# Changing an antibody Fv against ribosomal RNA small subunit methyltransferase G

The surface this antibody covers is mostly loops, bordered by some helix and strand, and it carries both acidic and basic side chains. It belongs to ribosomal RNA small subunit methyltransferase G from Rhodobacterales, possibly just one domain of it. All structures and binding outcomes here are computed predictions, not measurements.

Target sequence: MDPQAELREADVDVSRETVETLEQYVRLLRTWNTKINIVAPGTVRDAWSRHIVDSAQLFPMMREGQHWLDVGSGGGLPGLVVAILAKEDARDLEVTCVESDARKCAFMRTVARELKLPVQILRARVEELEPQRADVISARALTQLPGLLDIASRHLSDGGVALFPKGEKYALEVEKARERWTFRCEQVQSKTHPDAVVLKIGDLRRA

Starting Fv: VH: QVQLVQSGAEVKKPGESVKVSCKASGYTFTNKFIHWVRQAPGQGLEWMGWISPLTGYTQYNEKFKGRVTITADKSTSTAYMELSSLRSEDTAVYYCARRDFAFKYWGQGTTVTVSS VL: DIQMTQSPSSLSASVGDRVTITCKASQNIRDRLAWYQQKPGKAPKLLISSASSLQSGVPSRFSGSGSGTDFTLTISSLQPEDFATYFCQQVRKKRLTFGQGTKVEIK

Computed backbone of the complex, before any changes:
Amino acid sequence: MDPQAELREADVDVSRETVETLEQYVRLLRTWNTKINIVAPGTVRDAWSRHIVDSAQLFPMMREGQHWLDVGSGGGLPGLVVAILAKEDARDLEVTCVESDARKCAFMRTVARELKLPVQILRARVEELEPQRADVISARALTQLPGLLDIASRHLSDGGVALFPKGEKYALEVEKARERWTFRCEQVQSKTHPDAVVLKIGDLRRA
Amino acid sequence: QVQLVQSGAEVKKPGESVKVSCKASGYTFTNKFIHWVRQAPGQGLEWMGWISPLTGYTQYNEKFKGRVTITADKSTSTAYMELSSLRSEDTAVYYCARRDFAFKYWGQGTTVTVSS
Amino acid sequence: DIQMTQSPSSLSASVGDRVTITCKASQNIRDRLAWYQQKPGKAPKLLISSASSLQSGVPSRFSGSGSGTDFTLTISSLQPEDFATYFCQQVRKKRLTFGQGTKVEIK
């Protein structure tokens, strides 16, 4: 299936120029992954579907807002993918990627420079950051949901939304999180994995 | 409260350059893009470009490619727009603006007159 | 670039009249449209975002509708302070474009 068509099936309508920019990102990812293992080596061959489309599907879930915080960003998934999509979209989107690993930050800074992305790369542990007042928070496989909600409660603005991709055991994580938290939770079916969801979380309060 | 305060009116000759400033206050300067929009006398609004003060990255309207330069100074919370090789058609009011979804905050405008 | 075409370019109306201004985009912009009011010598003022979302402090006599390519701004009962020029703007694609404006004058 053609790359542009795969993105369209995930509700991401972009120009060929944006597809080419995403392909440049994939080439950089593959090159650096030989040295520092940014993503699991078994996923590199299928990086378009496993990483690009999987990350891109989050973008249309944000309707408005100007600050996207990607926590534990690693190689910039989903953060840098979101920033690339935002280049042709009219929204003034500020993407901040937080990562503690110096080598992964160096990769992301290289991508941002080469692709001319208006992003901030913060080398930090997320618990050390001042509240970011983000409109959207994303995190991919950083920790279990209760820990992610601790992060979201500090860094979300009023009315902000957390977007957390989760595997097939997401229901157990939600049940456990509700022991400590009350929140509105919408489960959006993943466009890349039939047994996965994106948890769209708002109105977060301690129980 | 958010304010954008621009530099004063300018009179220029064709071929010269103009640099307009936009000082921001009431928010963290690096958190938001600054856009520039111009309006010729009796005409509509024309978007010129933006800058991210955080990263320094810009995008320009292709109509102005090669003539417009937008910069930002974090230390003074000030954005700048410089337009070179001025022509009489560049006579306009120049606005800086900031978005919260659409352009909610505007500078007061800077009149630039280009005449021989 | 996405062209934005407003109709009419000007109109004369009396206080109390219902006024309708249309805006047509050359491409589908979904609901990504804003409306502005501008008085002489002043910067534009945002009235409506997302085609129909009224900004805080804007009187309820203003309303917006439409999606895709065809959009409408309506003033249900024109007031003396509403004599101004009105602009639409697409906010779908990064190269932002405005309509040419509609001047509303007192009859």

Numbering runs sequentially along each chain. Binder residues are marked HC (heavy chain) or LC (light chain), and unmarked residues are the target's. Each mutant is built on, and compared with, the best so far: the working design.

## HC Y57F

The predicted verdict on HC Y57F is that it stabilizes binding. In CDR-H2, the tyrosine hydrogen-bonds to the Ala112 backbone and lies against Lys116, Leu117 and Pro118. Phenylalanine lacks the hydroxyl for that bond and settles against Pro118 and Val119, suggesting that nonpolar contact is enough here. This mutant becomes the working design.

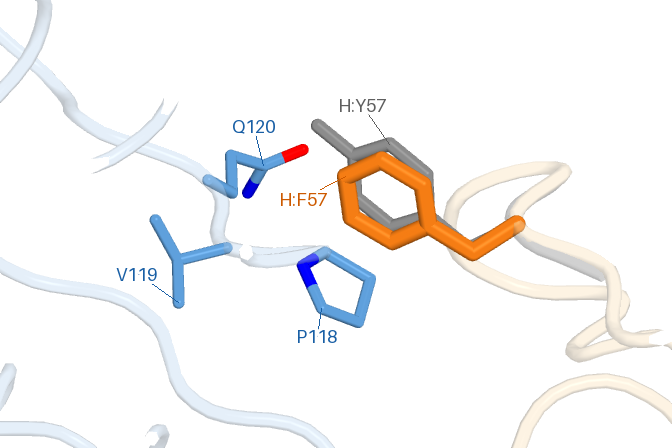
HC Y57F near Pro118, Val119 and Gln120, with the old binder laid onto the new pose; in close-ups the old side chain is gray, the new one orange and the target blue. Here and below, any dashes link polar atoms that lie close in one sampled model; some don't hold up in repeat predictions, and the text doesn't count them.

## HC F33Y, HC L54I and LC V91T

Honestly, this mutant looks like a step backward for predicted binding. In CDR-H1, HC Tyr33 keeps the phenylalanine's contacts with Asp92 and Glu94 and adds a hydrogen bond to the Leu93 backbone. HC Ile54 touches Gln120 where leucine touched Glu94, while LC position 91 only grazes Ala90 either way. These contacts do not explain the decline, and the changes are dropped.

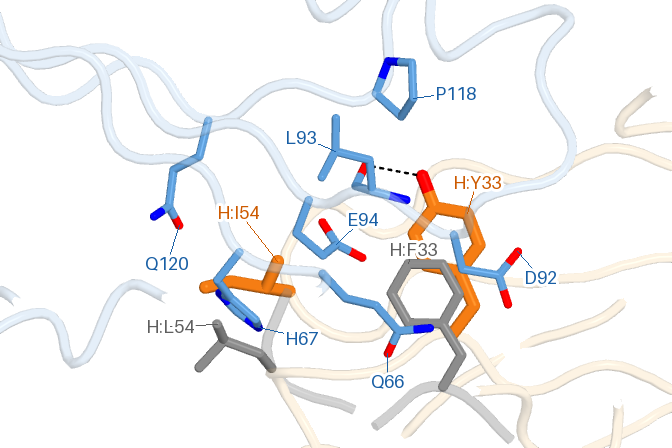
HC F33Y and HC L54I with Asp92, Leu93, Glu94 and Gln120.

## HC F33R

What HC F33R produces is much weaker predicted binding. Arginine replaces the ring's contacts with a salt bridge to Glu94 and hydrogen bonds to the Gln66 and Asp92 backbones, which seems sensible beside acids. However, LC Lys94 loses its hydrogen bonds to the Asp89 and Arg91 backbones, so the local gain may come at the light chain's expense. HC Phe33 stays.

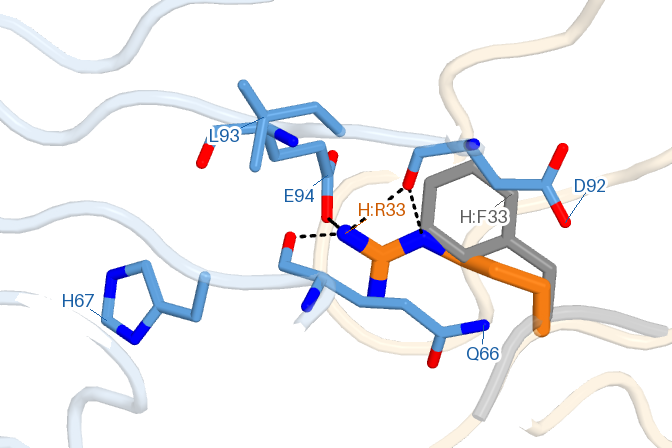
HC F33R with Gln66, Asp92 and Glu94.

## HC F33N and HC H35R

For HC F33N with HC H35R, the computed verdict is strongly destabilizing. The mutant cannot be placed reliably on the target, so its contacts are unknown. It gives up both the ring against Asp92 and Glu94 and the histidine that hydrogen-bonds to Asp92. Either loss could matter, and neither change is kept.

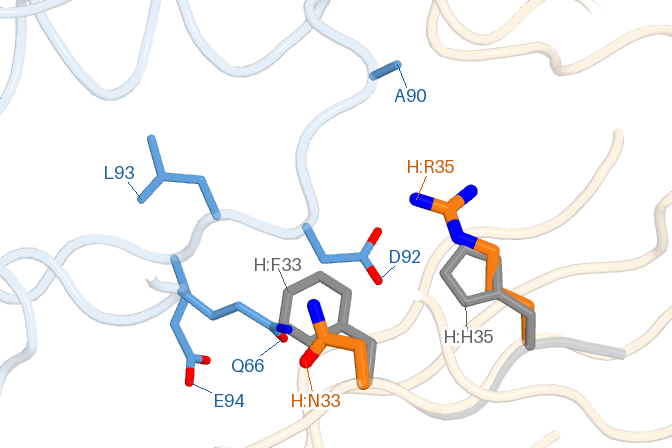
HC F33N and HC H35R, laid onto the earlier design's pose, near Asp92 and Glu94.

## HC F33R, HC T55V and LC K94F

This combination looks like an improvement in predicted binding. HC Arg33 now forms salt bridges with both Asp92 and Glu94 and hydrogen-bonds to the Arg91 and Leu93 backbones. HC Val55 rests against Pro118 and Gln120, where threonine made little contact. LC Phe94 gives up the lysine's hydrogen bonds along Glu88, Asp89 and Arg91 and just brushes Ala90.

Since F33R fares badly alone, its value evidently depends on its companions. Perhaps removing LC Lys94 allows a pose that suits the arginine, though HC Val55 could equally matter. All three changes enter the working design.

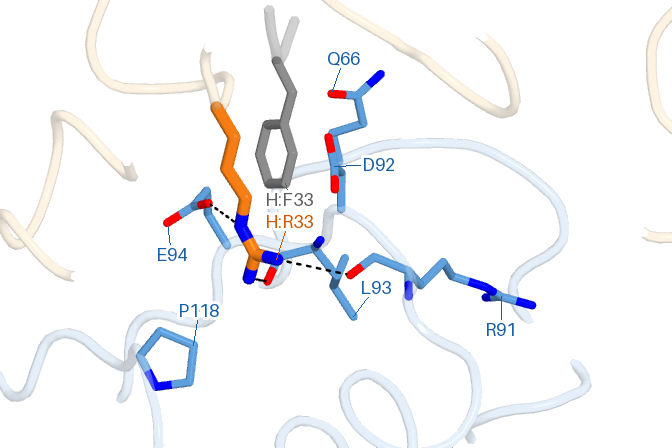
HC F33R with Arg91, Asp92, Leu93 and Glu94.

## HC R33I and LC R30Q

What HC R33I and LC R30Q produce is far weaker modelled binding, with no dependable pose. Isoleucine cannot replace the salt bridges to Asp92 and Glu94, nor glutamine those from CDR-L1 to Asp13 and Asp89. Lost charge pairing is a plausible cause, although the blame cannot be divided. Both arginines stay.

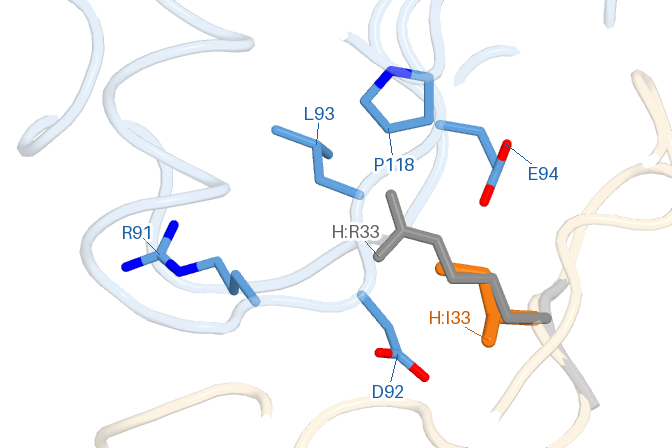
HC R33I, laid onto the earlier design's pose, near Asp92, Leu93 and Glu94.

## HC S52Y and HC D100S

The prediction for HC S52Y with HC D100S is a large destabilization. In the working design, HC Ser52 hydrogen-bonds to Glu94, and HC Asp100 in CDR-H3 to Gln66. The mutant's placement is too uncertain to read new contacts, though tyrosine may be too bulky for the serine's space. Both changes are discarded.

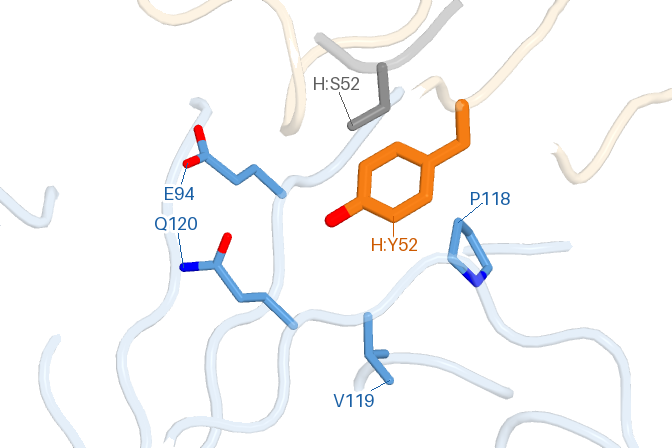
HC S52Y near Glu94, Pro118 and Gln120.

## HC H35R, HC L54P and HC F57L

This mutant looks like a long step backward in the prediction, and no trustworthy complex emerges. It removes the histidine bonded to Asp92, the leucine against Gln120 and the ring covering Lys116 to Pro118. Proline may also distort CDR-H2. H35R again accompanies a large decline, but never alone. The working design stands.

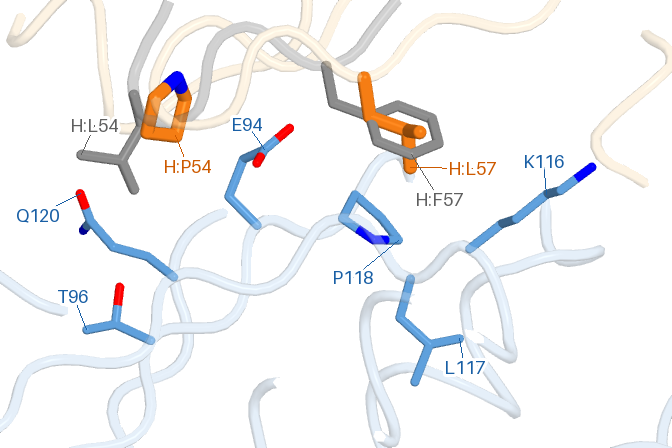
HC F57L and HC L54P near Lys116, Leu117, Pro118 and Gln120.

## LC K93V

What LC K93V produces is essentially unaltered predicted binding. This CDR-L3 lysine paired with Glu88 in the starting design, but now only skims Ala90, as does valine. With that salt bridge already gone, there is probably little to lose. The lysine is retained.

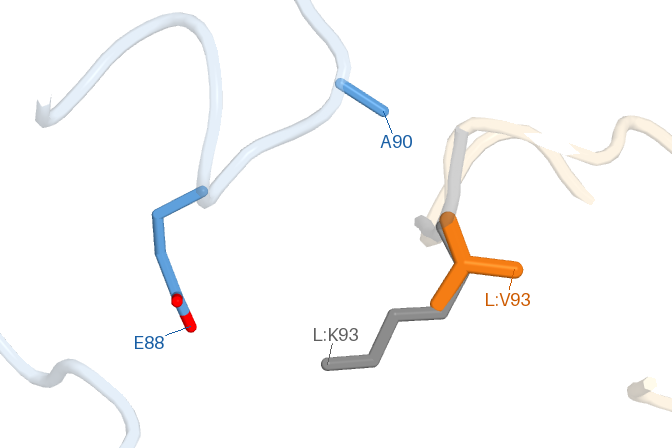
LC K93V near Glu88 and Ala90.

## HC N31R

The computed verdict on HC N31R is stabilizing. Asparagine in this CDR-H1 position hardly reaches the target. Arginine lies along His67 and Arg133 and hydrogen-bonds to the backbones of Gln132 and Arg133, while its own backbone bonds to His67. Its reach and hydrogen-bond donors apparently outweigh the nearby positive charge of Arg133. The change is carried forward.

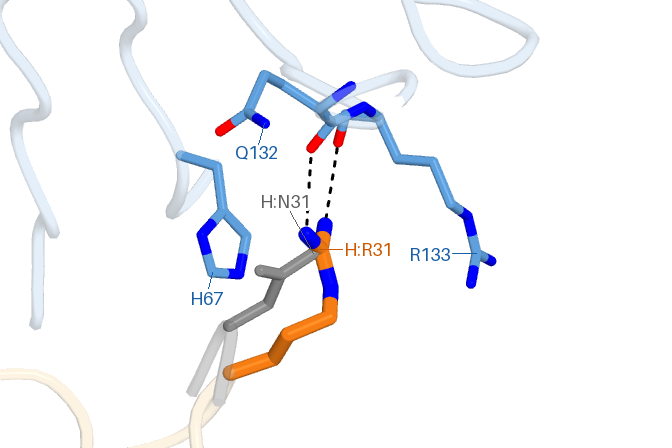
HC N31R with His67, Gln132 and Arg133.

## HC S52N and LC F94R

Honestly, the modelled binding of this mutant looks far worse. HC Asn52 keeps the hydrogen bond to Glu94 and presses against that residue, and LC Arg94 contacts Glu88 just as phenylalanine does in the working design. Elsewhere, CDR-H2 loses contacts with Lys116, Pro118 and Gln120. The larger asparagine may displace that loop, but the LC change could also contribute. Neither is adopted.

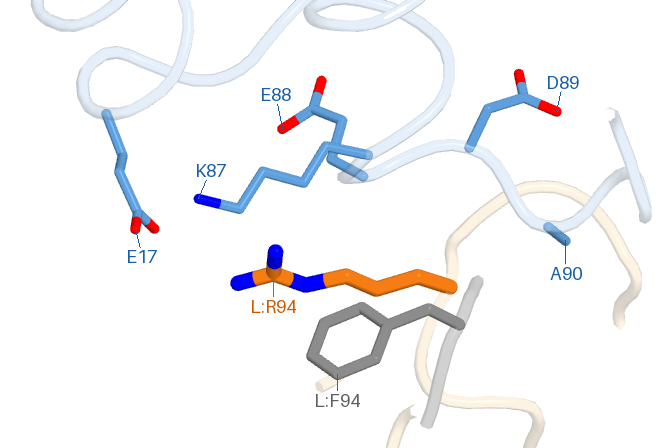
LC F94R near Lys87, Glu88 and Asp89.

## HC K32Y and LC R95P

What HC K32Y and LC R95P produce together is tighter predicted binding. Tyrosine lies against Gln66, replacing the lysine's hydrogen bond. LC position 95 has no lasting target contact before or after, but proline could stiffen CDR-L3. Meanwhile, LC Arg30 and LC Arg32 gain bonds to Asp89. Neither change can be credited separately, and both join the working design.

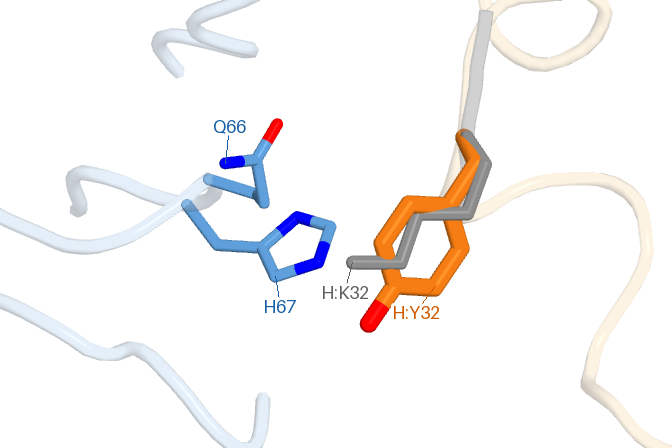
HC K32Y with Gln66 and His67.

## HC Y32L, HC H35T and LC R92S

The predicted verdict on this trio is heavily destabilizing. HC Leu32 still touches Gln66, but HC Thr35 loses the histidine's hold on Asp92. LC Ser92, short and neutral, gives up the arginine's salt bridges to Glu88 and Asp89. Weakening contact with both acidic spots probably explains the drop, and all three changes are set aside.

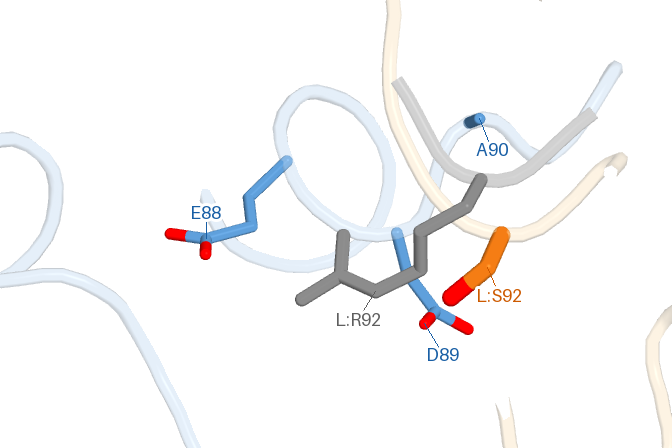
LC R92S with Glu88, Asp89 and Ala90.

## HC S52R

HC S52R looks like a major setback for predicted binding. Arginine turns the serine's hydrogen bond to Glu94 into a salt bridge, but HC Arg33 loses its bonds to the Arg91 and Leu93 backbones, and HC Trp50 leaves Pro118. Crowding is the likely reason, and it fits the tyrosine and asparagine mutants too. Serine stays.

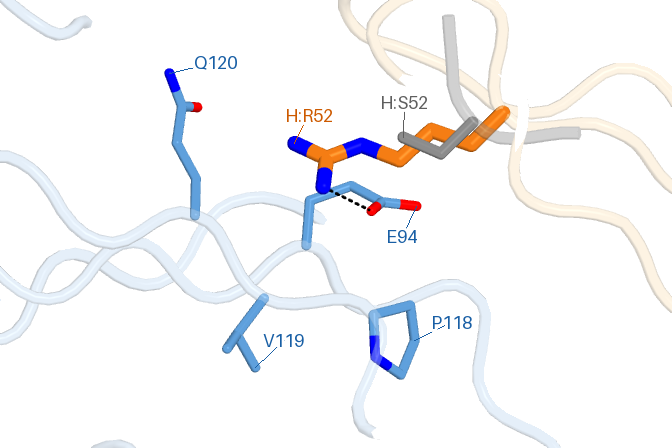
HC S52R with Glu94, Pro118 and Gln120.

## HC L54T and LC R32L

What HC L54T and LC R32L produce is weaker computed binding. Threonine preserves the contact with Gln120. LC Leu32 loses the arginine's salt bridge and hydrogen bond to Asp89, and LC Arg92 lets go of Glu88. Those losses seem to outweigh any relief of repulsion from Arg91, although the threonine may share the blame. The working design is unchanged.

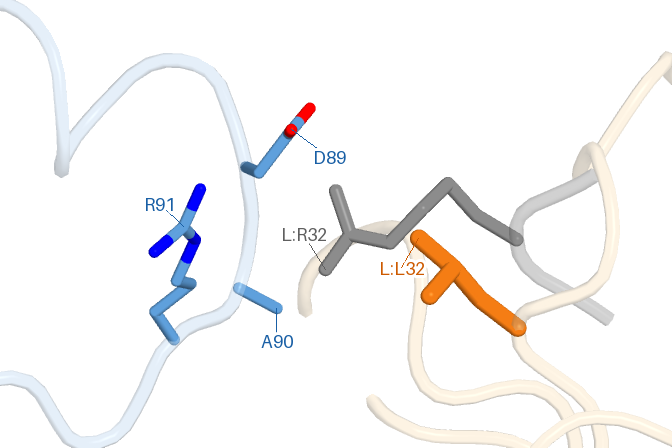
LC R32L with Asp89, Ala90 and Arg91.

## The final design

The best design carries HC N31R, K32Y, F33R, T55V and Y57F with LC K94F and R95P. It is predicted to bind far better than the start, with a confidently modelled interface.

Final Fv: VH: QVQLVQSGAEVKKPGESVKVSCKASGYTFTRYRIHWVRQAPGQGLEWMGWISPLVGFTQYNEKFKGRVTITADKSTSTAYMELSSLRSEDTAVYYCARRDFAFKYWGQGTTVTVSS VL: DIQMTQSPSSLSASVGDRVTITCKASQNIRDRLAWYQQKPGKAPKLLISSASSLQSGVPSRFSGSGSGTDFTLTISSLQPEDFATYFCQQVRKFPLTFGQGTKVEIK

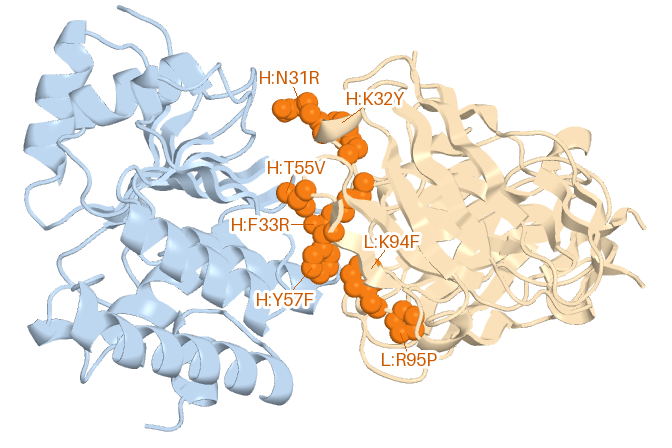
The final complex, with the target pale blue, the binder pale orange and side chains that differ from the start as orange spheres.

## What this target wants from a binder

The predictions favor positive charges and hydrogen-bond donors along the acidic stretch from Glu88 to Glu94. HC Arg33, His35 and Arg99 surround Asp92, while HC Arg33 and the small HC Ser52 hold Glu94. The arginine at HC 33 is favored only alongside HC Val55 and LC Phe94, which were not tested separately. LC Arg30, Arg32 and Arg92 pair with Asp89, the last also with Glu88.

Around Pro118 and Gln120, the predictions favor nonpolar side chains: HC Trp50, Leu54, Val55 and Phe57. At the other edge, HC Arg31 reaches His67 and the Gln132 and Arg133 backbones, with HC Tyr32 against Gln66.

They argue against enlarging HC Ser52 and, with less certainty because those changes came in groups, against replacing HC His35 or neutralizing the arginines that face the acids. An added salt bridge is not expected to help if it costs the contacts around it.